Student: A phenylalanine, the only one in the target, sits on a helix in this binding site. The target is a regulatory LuxR family protein from Rubrivivax gelatinosus, possibly just one domain of it.

Target sequence: MRAVAPRLETLSAREREVMAFVVAGHTSKEIARRLGISPLTVRKHRENLMRKLEVATTARLVALVGPRAGACG

The binder is an antibody Fv, with heavy (HC) and light (LC) chains each numbered sequentially.

Starting sequences: VH: QVQLQESGPGLVKPSETLSLTCTVSGFSVSSYDWSWIRQPPGKGLEWIGYIDSSGSTDFHSPLKSRVTISVDTSKNQFSLKLSSVTAADTAVYYCAKQKRVKNSLFILRLGFDYWGQGTLVTVSS VL: DIQMTQSPSSLSASVGDRVTITCRASENIGNFLAWYQQKQGKAPKLLLYAADSLEDGVPSRFSGSGSGTDYTLTISSLQPEDFATYFCQHYLIPPPTFGQGTKLEIK

In silico complex, binder last:
């Protein structure tokens, strides 16, 4: 198994919530309103989860953990 | 050959605890995520909760205070207990396996690819 | 939480017809959507996952489309074994929720 699977388990509950909404295509403003927190706090969670998963872009995050993850070309 | 099979009493008295077991064949119970889902007669499907491969659980919030889901790896089973039942808990109860995409590291769920045949539990005096 | 609303609640159709069933989520679910077929007295059977990915063993006359909040199941040429109730379901985040169902009856 790749090292990424254990890193998914290091995400906090809040980071997992933010990850799900980001992968679904929600904006930081929409996520902030849904979670009752500031857009700045959402950005921080987004940066943290992306660092923990070693992805630099939302597109790579979606490829890694989205509903079609693991479906190679 | 993959099979999920629910077992337990079909009749439960009000205020008592509903207890069901799902026996899993063809997969290790410790390798996947498992859910309980119910369907009241003539109505839609309601997810009750899950237990994941690490033993962590989560439940539909209205049921959370009354629900326990557990695993017995030696028997390759997982179980549901729902306490303090009323007539509203009368339903067909299904155990189900969470689908995983091949080679996916994704922890979000894509639906349920294997289901037991279901067992009716009636709550009545 | 996320609500799933199906349309229509029921429909009648003939063998050979093209049938569409729609599903609307109360918020963007990013293609984390599954479709099930349930015959009377039986457990649901998974037809499609990830909005448009066909489960192994499901006939190719079943297809899915849509994005965001709006999704569609299509049966391109209805067969006698396709008369059943169909459910959509999201699983973006817990709790997964199901549409109320669409009963497909023979005309």
């Amino acid at each position: 198994m790749r090292a990424v699977a254990p890193r998914l388990e290091t995400l906090s509950a809040r980071e997992r919530e933010v990850m799900a909404f980001v992968v679904a295509g929600h904006t930081s403003k929409e996520i902030a309103r849904r979670l009752g927190i500031s857009p700045l706090t959402v950005r921080k969670h987004r940066e943290n989860l992306m660092r923990k998963l070693e992805v630099a872009t939302t597109a790579r995050l979606v490829a890694l953990v989205g509903p079609r993850a693991g479906a190679c070309g | 050959q993959v099979q999920l099979q629910e077992s337990g009493p079909g009749l439960v008295k009000p205020s008592e605890t509903l207890s069901l077991t799902c026996t899993v064949s063809g997969f290790s119970v410790s390798s996947y995520d498992w859910s309980w889902i119910r369907q009241p007669p003539g109505k839609g499907l309601e997810w009750i909760g899950y237990i994941d491969s690490s033993g962590s659980t989560d439940f539909h919030s209205p049921l959370k205070s009354r629900v326990t889901i557990s695993v017995d790896t030696s028997k390759n089973q997982f179980s549901l207990k729902l306490s303090s039942v009323t007539a509203a808990d009368t339903a067909v109860y299904y155990c189900a396996k969470q689908k995983r995409v091949k080679n996916s590291l994704f922890i979000l769920r894509l639906g349920f690819d294997y289901w037991g045949q279901g067992t009716l539990v009636t709550v009545s005096s | 939480d996320i609500q799933m609303t199906q349309s229509p609640s029921s429909l009648s159709a003939s063998v050979g017809d093209r049938v569409t069933i729609t599903c609307r989520a109360s918020e963007n679910i990013g293609n984390f959507l599954a479709w099930y077929q349930q015959k009377q007295g039986k457990a649901p059977k998974l037809l499609l996952y990830a909005a448009d990915s066909l489960e192994d063993g499901v006939p190719s006359r079943f297809s899915g489309s849509g994005s965001g909040t709006d999704y569609t199941l299509t049966i391109s040429s209805l067969q006698p074994e396709d008369f059943a109730t169909y459910f959509c379901q999201h699983y973006l985040i817990p709790p997964p929720t199901f549409g109320q169902g669409t009963k497909l009856e023979i005309k």

How do they meet?

Tutor: All structures and binding outcomes here are computed, not measured. That phenylalanine, Phe21, lies with target Ala20 and Ala24 against CDR-L3. CDR-H3 rests on target residues including Leu8, Arg16 and Met19, while LC Glu27 and LC Asp52 form salt bridges with target Arg34 and Arg68, respectively. Each step is made on the best design so far and compared with it.

Student: Is LC Leu92→Ser/Ile93→Val predicted to bind worse than the start?

Tutor: Yes, worse. In CDR-L3, Leu92 covers target Ala20 and Ala24, and Ile93 lies against Phe21. The variant has no reliable pose. Shrinking both side chains probably leaves this nonpolar patch poorly covered, though their effects can't be separated.

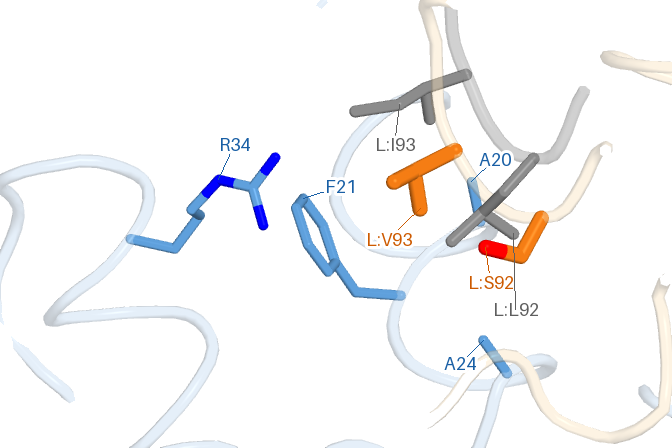
LC Leu92→Ser/Ile93→Val near target Ala20, Phe21 and Ala24, with old side chains gray, new ones orange and target residues blue. Here and below, any dashes link polar atoms that lie close in one sampled model; the description keeps to bonds found in a majority of the models.

Student: Would LC Phe32→Tyr/Asp52→Pro help or hurt?

Tutor: Hurt, by prediction. Phe32 in CDR-L1 rests on target Val23 and Pro67, and Asp52 in CDR-L2 pairs with Arg68. The variant's placement is uncertain. Tyrosine brings a hydroxyl into nonpolar surroundings, while proline removes the charge and constrains the backbone; either could be responsible.

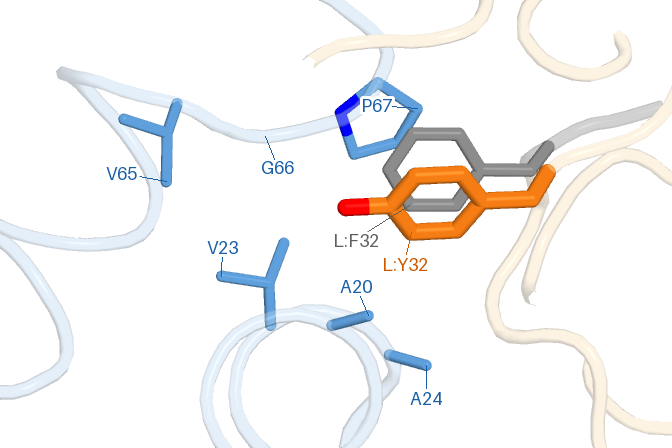
LC Phe32→Tyr beside target Val23, Gly66 and Pro67.

Student: Does HC Ile107→Asp with LC Ile29→Lys improve binding?

Tutor: No, predicted binding declines. Ile107 in CDR-H3 contacts target Leu8, Arg16 and Met19, while Ile29 in CDR-L1 only grazes Ala24. No dependable pose emerges. Even with an arginine nearby, putting charges at two hydrophobic positions may cost too much.

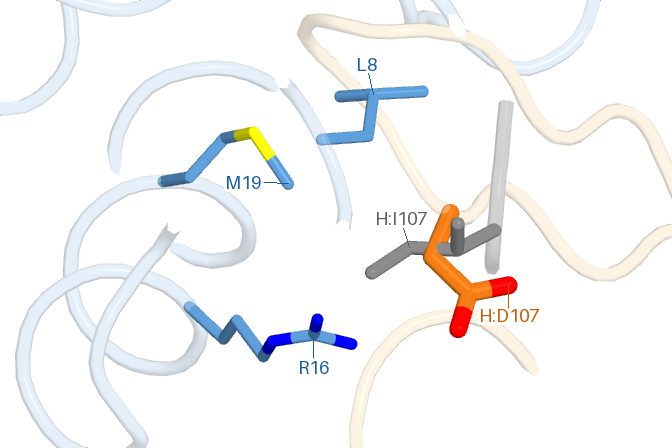
HC Ile107→Asp overlaid on the earlier pose, with target Leu8, Arg16 and Met19.

Student: Would HC Phe106→Thr make a stronger or weaker binder?

Tutor: Neither; the prediction is comparable. Phe106 in CDR-H3 leans on target Gly66. Threonine holds no lasting contact, but HC Leu108 takes over at Gly66, which may compensate. The starting design stays.

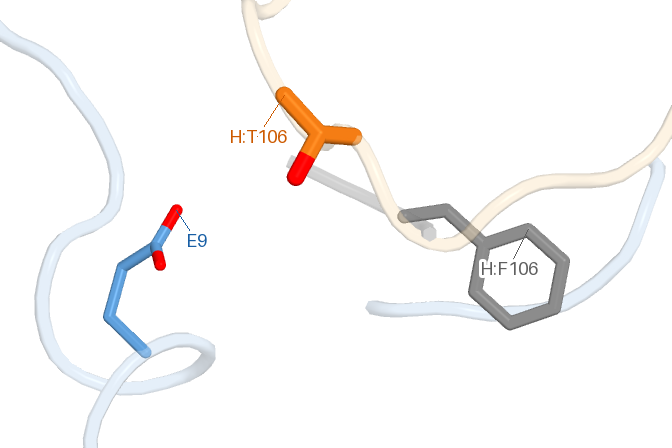
HC Phe106→Thr near target Glu9, with the old binder overlaid on the new pose.

Student: Is HC Ile107→Tyr with LC Ser53→Asn expected to increase affinity?

Tutor: Yes, an increase is expected. Tyr107 gives up isoleucine's contacts with target Leu8 and Met19 but stays against Arg16, a good partner for an aromatic ring. In CDR-L2, Asn53 hydrogen-bonds to target Arg68, where serine had no stable contact. The pose also shifts, bringing HC Phe106 onto Leu8. Neither substitution can take sole credit, and both carry forward.

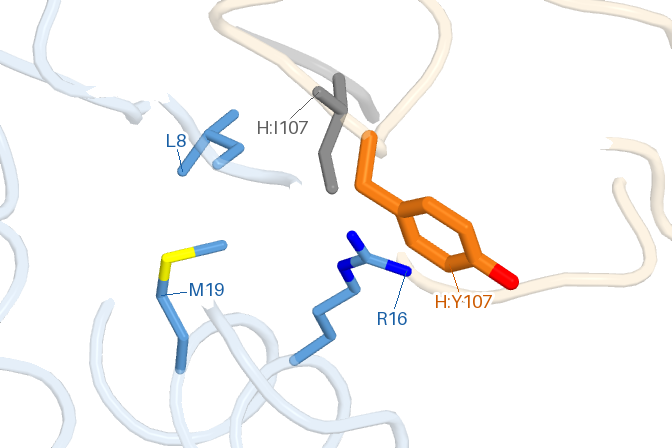
HC Ile107→Tyr with target Leu8, Arg16 and Met19.

Student: Tell me whether LC Leu92→Gly leaves binding better or worse.

Tutor: Far worse, as modelled. Leu92 now spans target Ala20, Phe21 and Ala24, and with glycine no convincing pose remains. This substitution comes alone, so the position itself matters. Small alanines probably leave room that a large hydrophobic side chain must fill, and glycine may also loosen the loop.

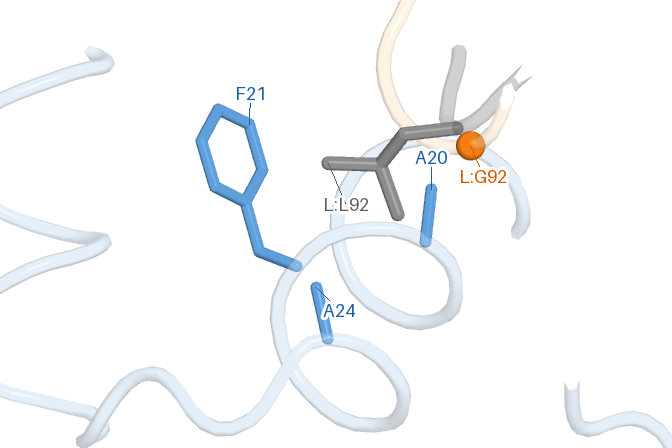
LC Leu92→Gly facing target Ala20, Phe21 and Ala24.

Student: Is LC Asn28→Lys worse than the best design so far?

Tutor: No, it is predicted to be better, and it is kept. This CDR-L1 position retains its packing and backbone hydrogen bond with target His26, while its other hydrogen bond moves from the Ala24 backbone to that of Gly25. The long, positive side chain also reaches target Glu30. That new salt bridge plausibly explains the gain, even though HC Leu105 loses target Val4.

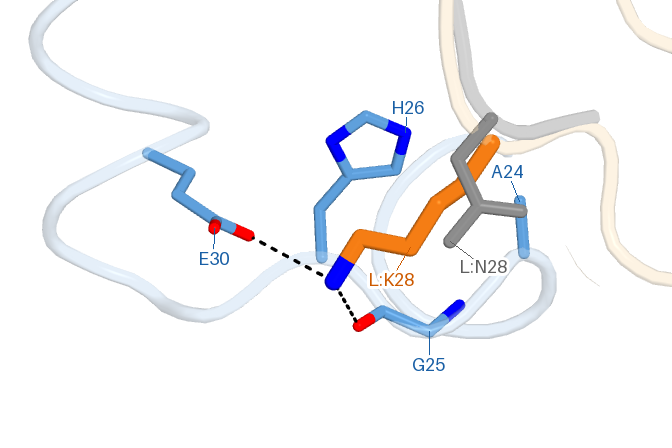
LC Asn28→Lys with target Ala24, Gly25, His26 and Glu30.

Student: Would LC Asp52→Ala/Leu92→Thr help or hurt?

Tutor: Hurt badly, the prediction says, leaving no trustworthy pose. Alanine cannot keep the salt bridge to target Arg68, and threonine is shorter and more polar than the leucine over Ala20, Phe21 and Ala24. Since changing Leu92 alone can be so costly, this says little about Asp52.

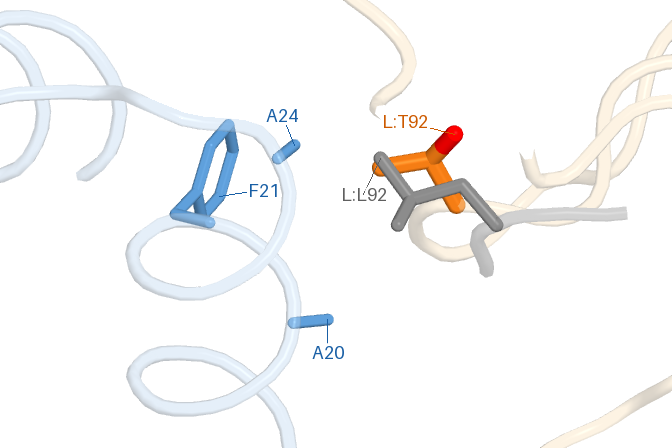
LC Leu92→Thr beside target Ala20, Phe21 and Ala24.

Student: Does LC Phe32→Val improve binding?

Tutor: No, computed binding declines sharply. The ring covers target Val23, Gly66 and Pro67, whereas valine reaches only Pro67. Being hydrophobic is apparently not enough: it seems to take a broad side chain to bridge the target's helix and loop.

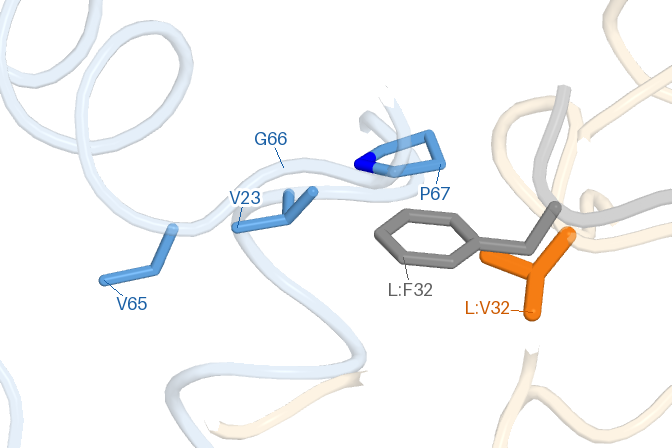
LC Phe32→Val with target Val23, Gly66 and Pro67.

Student: Would you call HC Lys102→Arg stronger or weaker?

Tutor: Neither; it is modelled as comparable and is not kept. Lys102 in CDR-H3 just brushes target Gly70, and arginine carries the same charge without settling on anything. HC Leu108 picks up target Val65, to no evident benefit.

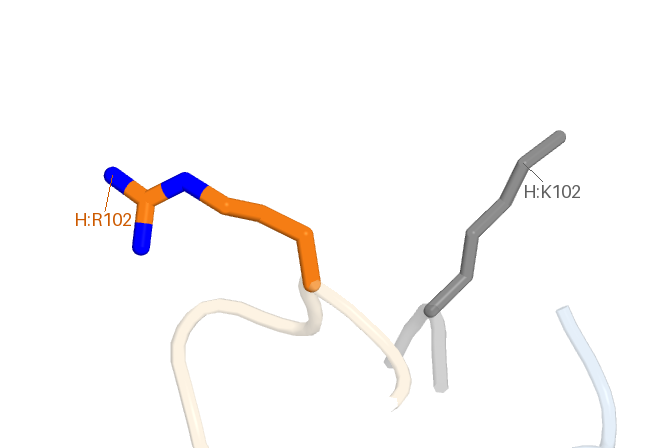
HC Lys102→Arg, with the old binder overlaid on the new pose and no target residue near enough to draw.

Student: Is LC Glu27→Lys/Leu92→Val expected to increase affinity?

Tutor: No, a large decrease is expected, and the pose becomes uncertain. Glu27 in CDR-L1 lies against target Arg34 in a salt bridge, so lysine would turn attraction into repulsion. Valine stays nonpolar but has less reach than leucine across Ala20, Phe21 and Ala24. Both could contribute.

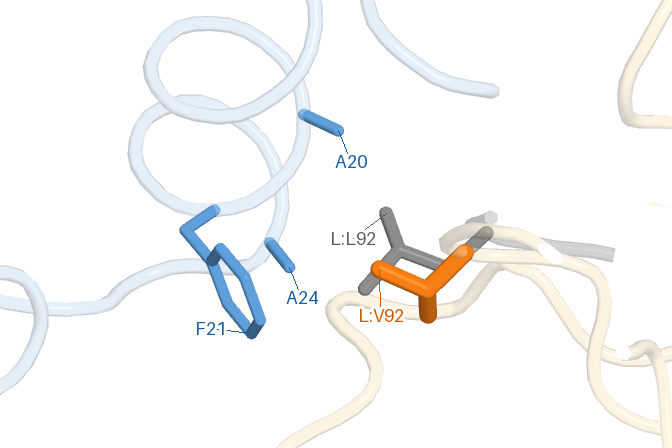
LC Leu92→Val facing target Ala20, Phe21 and Ala24.

Student: Tell me whether HC Asn103→Trp with LC Asn31→Tyr binds better or worse.

Tutor: Worse, by prediction. Asn103 in CDR-H3 has no persistent contact, while tryptophan meets target Val4, Leu64, Ala69 and Gly70. In CDR-L1, Tyr31 presses against target Pro67 and Arg68, which asparagine only skims. The contacts don't explain the decline; touching more surface is no guarantee of a better fit.

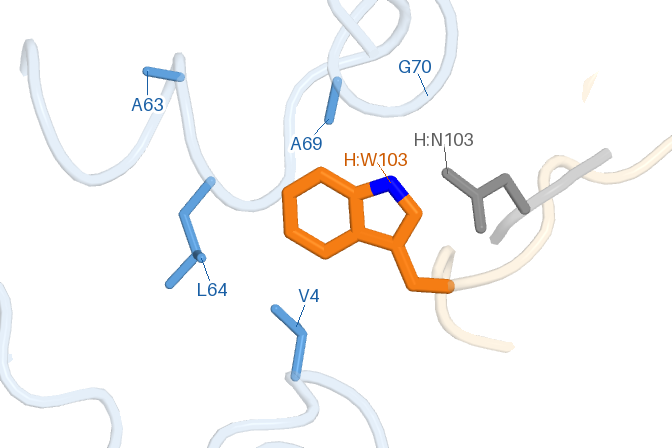
HC Asn103→Trp among target Val4, Leu64, Ala69 and Gly70, with the old binder overlaid on the new pose.

Student: Is LC Asn31→Asp worse than the best design so far?

Tutor: No, it is predicted to be better, and it carries forward. Asparagine's glancing contact with target Pro67 and Arg68 gives way to packing and a salt bridge with Arg68. The two side chains are nearly the same size, so the charge is the likely reason. Arg68 now has two acidic partners, LC Asp31 and LC Asp52.

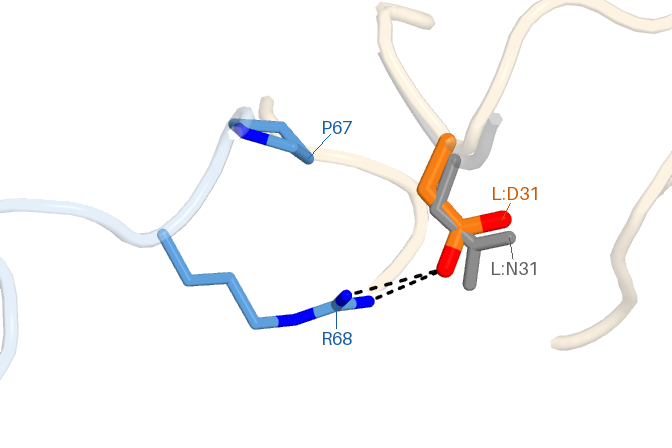
LC Asn31→Asp beside target Pro67 and Arg68.

Student: Would HC Phe106→Ala with LC Asp31→Asn help or hurt?

Tutor: Hurt, as computed. Phe106 by now nestles among target Arg7, Leu8, Leu64 and Val65, while alanine merely grazes Leu8 and Val65. Asn31 rests on Pro67 and gives up the Arg68 salt bridge. Undoing the previous gain could account for the decline, so the ring's share is unclear.

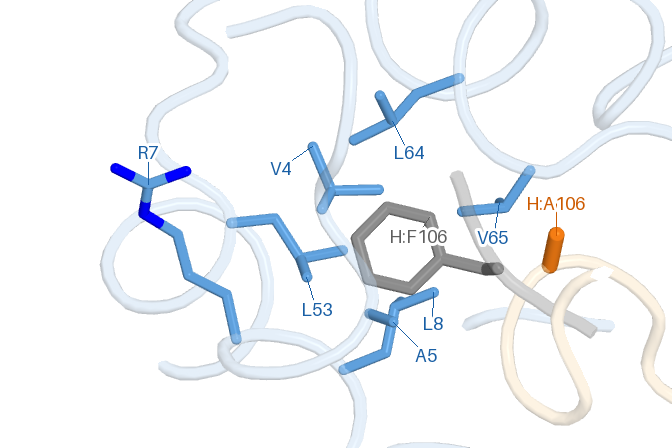
HC Phe106→Ala with target Arg7, Leu8, Leu64 and Val65.

Student: Does HC Phe106→Ala with LC Phe32→Ile improve binding?

Tutor: No, predicted binding falls steeply. Ala106 only skims target Leu8 and Arg16, and Ile32 leaves Val23, Gly66 and Pro67 for a faint touch on Ala20. The pose shifts: HC Tyr107 gains target Ala20 and Val65, but LC Asp31 loses its packing on Arg68, LC Ala50 loses Pro67 and HC Val101 loses Gly70. This fits the valine result, suggesting Phe32 steadies the light chain, though two rings go at once.

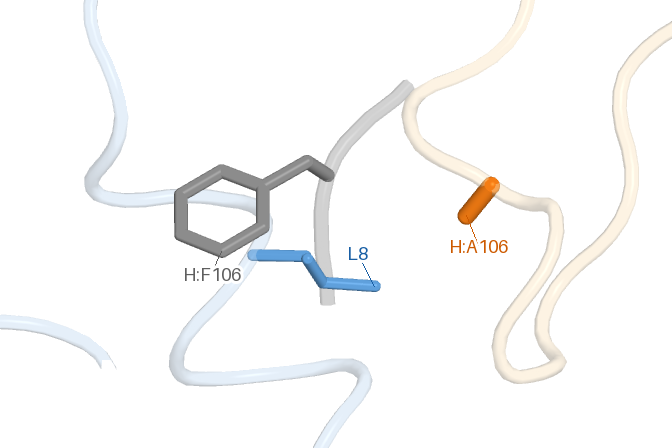
HC Phe106→Ala near target Leu8, with the old binder overlaid on the new pose.

Student: Would HC Lys99→Leu/Lys102→Arg make a stronger or weaker binder?

Tutor: Stronger, according to the prediction, and both are kept. Arg102 now lies against target Cys72, where lysine only brushed Gly70. Position 99, also in CDR-H3, has no consistent target contact before or after. Arg102 alone was neutral in an earlier design, so Leu99 may help by shaping the loop or removing a positive charge near an arginine-rich site, but that is conjecture.

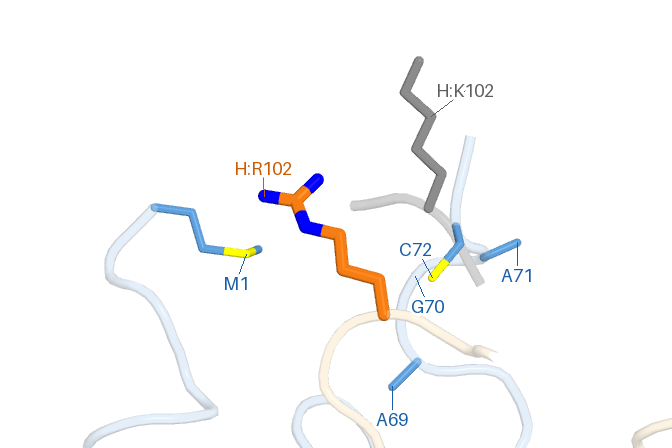
HC Lys102→Arg near target Gly70 and Cys72, with the old binder overlaid on the new pose.

Student: Is HC Val101→Asn/Tyr107→Ile expected to increase affinity?

Tutor: No change is expected, so the best design so far stands. Val101 in CDR-H3 lightly touches target Pro67, Ala69 and Gly70; asparagine skims only Ala69. Tyr107 rests on Arg16 and Ala20, while isoleucine just grazes Ala20. The thinner contact has no clear cost, which suggests tyrosine is not essential here.

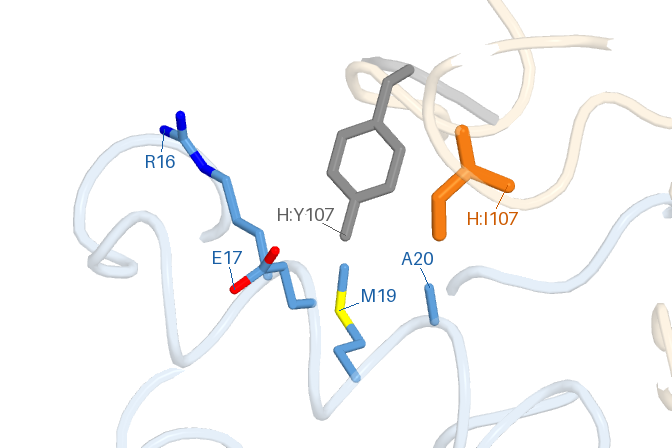
HC Tyr107→Ile with target Arg16 and Ala20.

Student: Tell me whether LC Lys28→Trp/Ala50→Gln leaves binding better or worse.

Tutor: Far worse in the prediction, with no credible pose. Tryptophan cannot replace lysine's salt bridge to target Glu30 and may fit poorly by Gly25 and His26. Ala50 in CDR-L2 sits against target Pro67 while its backbone hydrogen-bonds to Arg68, and glutamine may crowd that close approach. Either could do the damage.

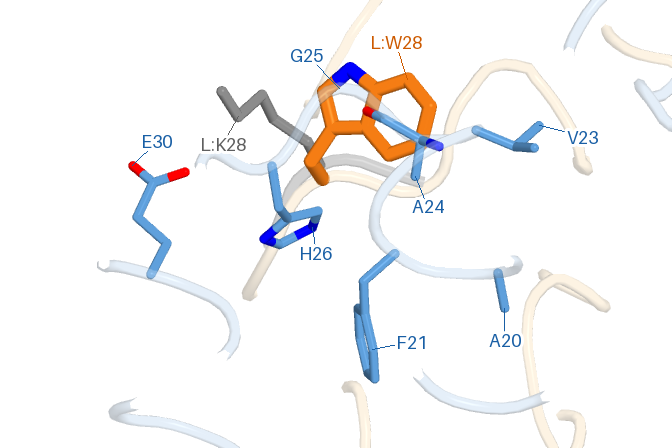
LC Lys28→Trp overlaid on the earlier pose, with target Gly25, His26 and Glu30.

Student: Which design is best overall?

Tutor: The one carrying HC Lys99→Leu/Lys102→Arg/Ile107→Tyr and LC Asn28→Lys/Asn31→Asp/Ser53→Asn. It is predicted to bind far better than the start, with moderate confidence in the modelled interface.

Final sequences: VH: QVQLQESGPGLVKPSETLSLTCTVSGFSVSSYDWSWIRQPPGKGLEWIGYIDSSGSTDFHSPLKSRVTISVDTSKNQFSLKLSSVTAADTAVYYCAKQLRVRNSLFYLRLGFDYWGQGTLVTVSS VL: DIQMTQSPSSLSASVGDRVTITCRASEKIGDFLAWYQQKQGKAPKLLLYAADNLEDGVPSRFSGSGSGTDYTLTISSLQPEDFATYFCQHYLIPPPTFGQGTKLEIK

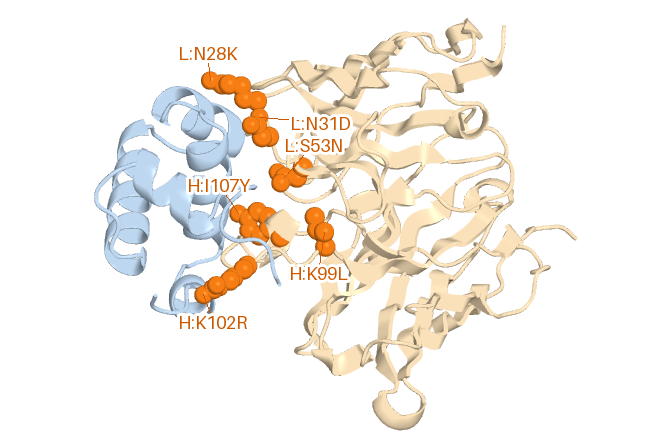
The whole final complex, with the target pale blue, the binder pale orange and side chains that differ from the start as orange spheres.

Student: So what does this target want from a binder?

Tutor: The predictions favor a hydrophobic center flanked by matched charges. The center needs leucine at LC 92 over target Ala20, Phe21 and Ala24, and phenylalanine at LC 32 across Val23, Gly66 and Pro67. Around it, lysine at LC 28 suits target Glu30, and aspartate at LC 31 suits Arg68. Single substitutions support all four.

On less direct evidence, the predictions favor keeping LC Glu27 for target Arg34, LC Asp52 for Arg68, LC Ile93 on Phe21 and the small LC Ala50 by Pro67. CDR-H3 looks more forgiving: HC Leu105 covers target Leu8 and Met19, and HC 107 accepts tyrosine or isoleucine near Ala20.

What they disfavor is shrinking the central side chains, removing or reversing the paired charges, putting charges at hydrophobic positions, and adding bulk just to touch more of the target.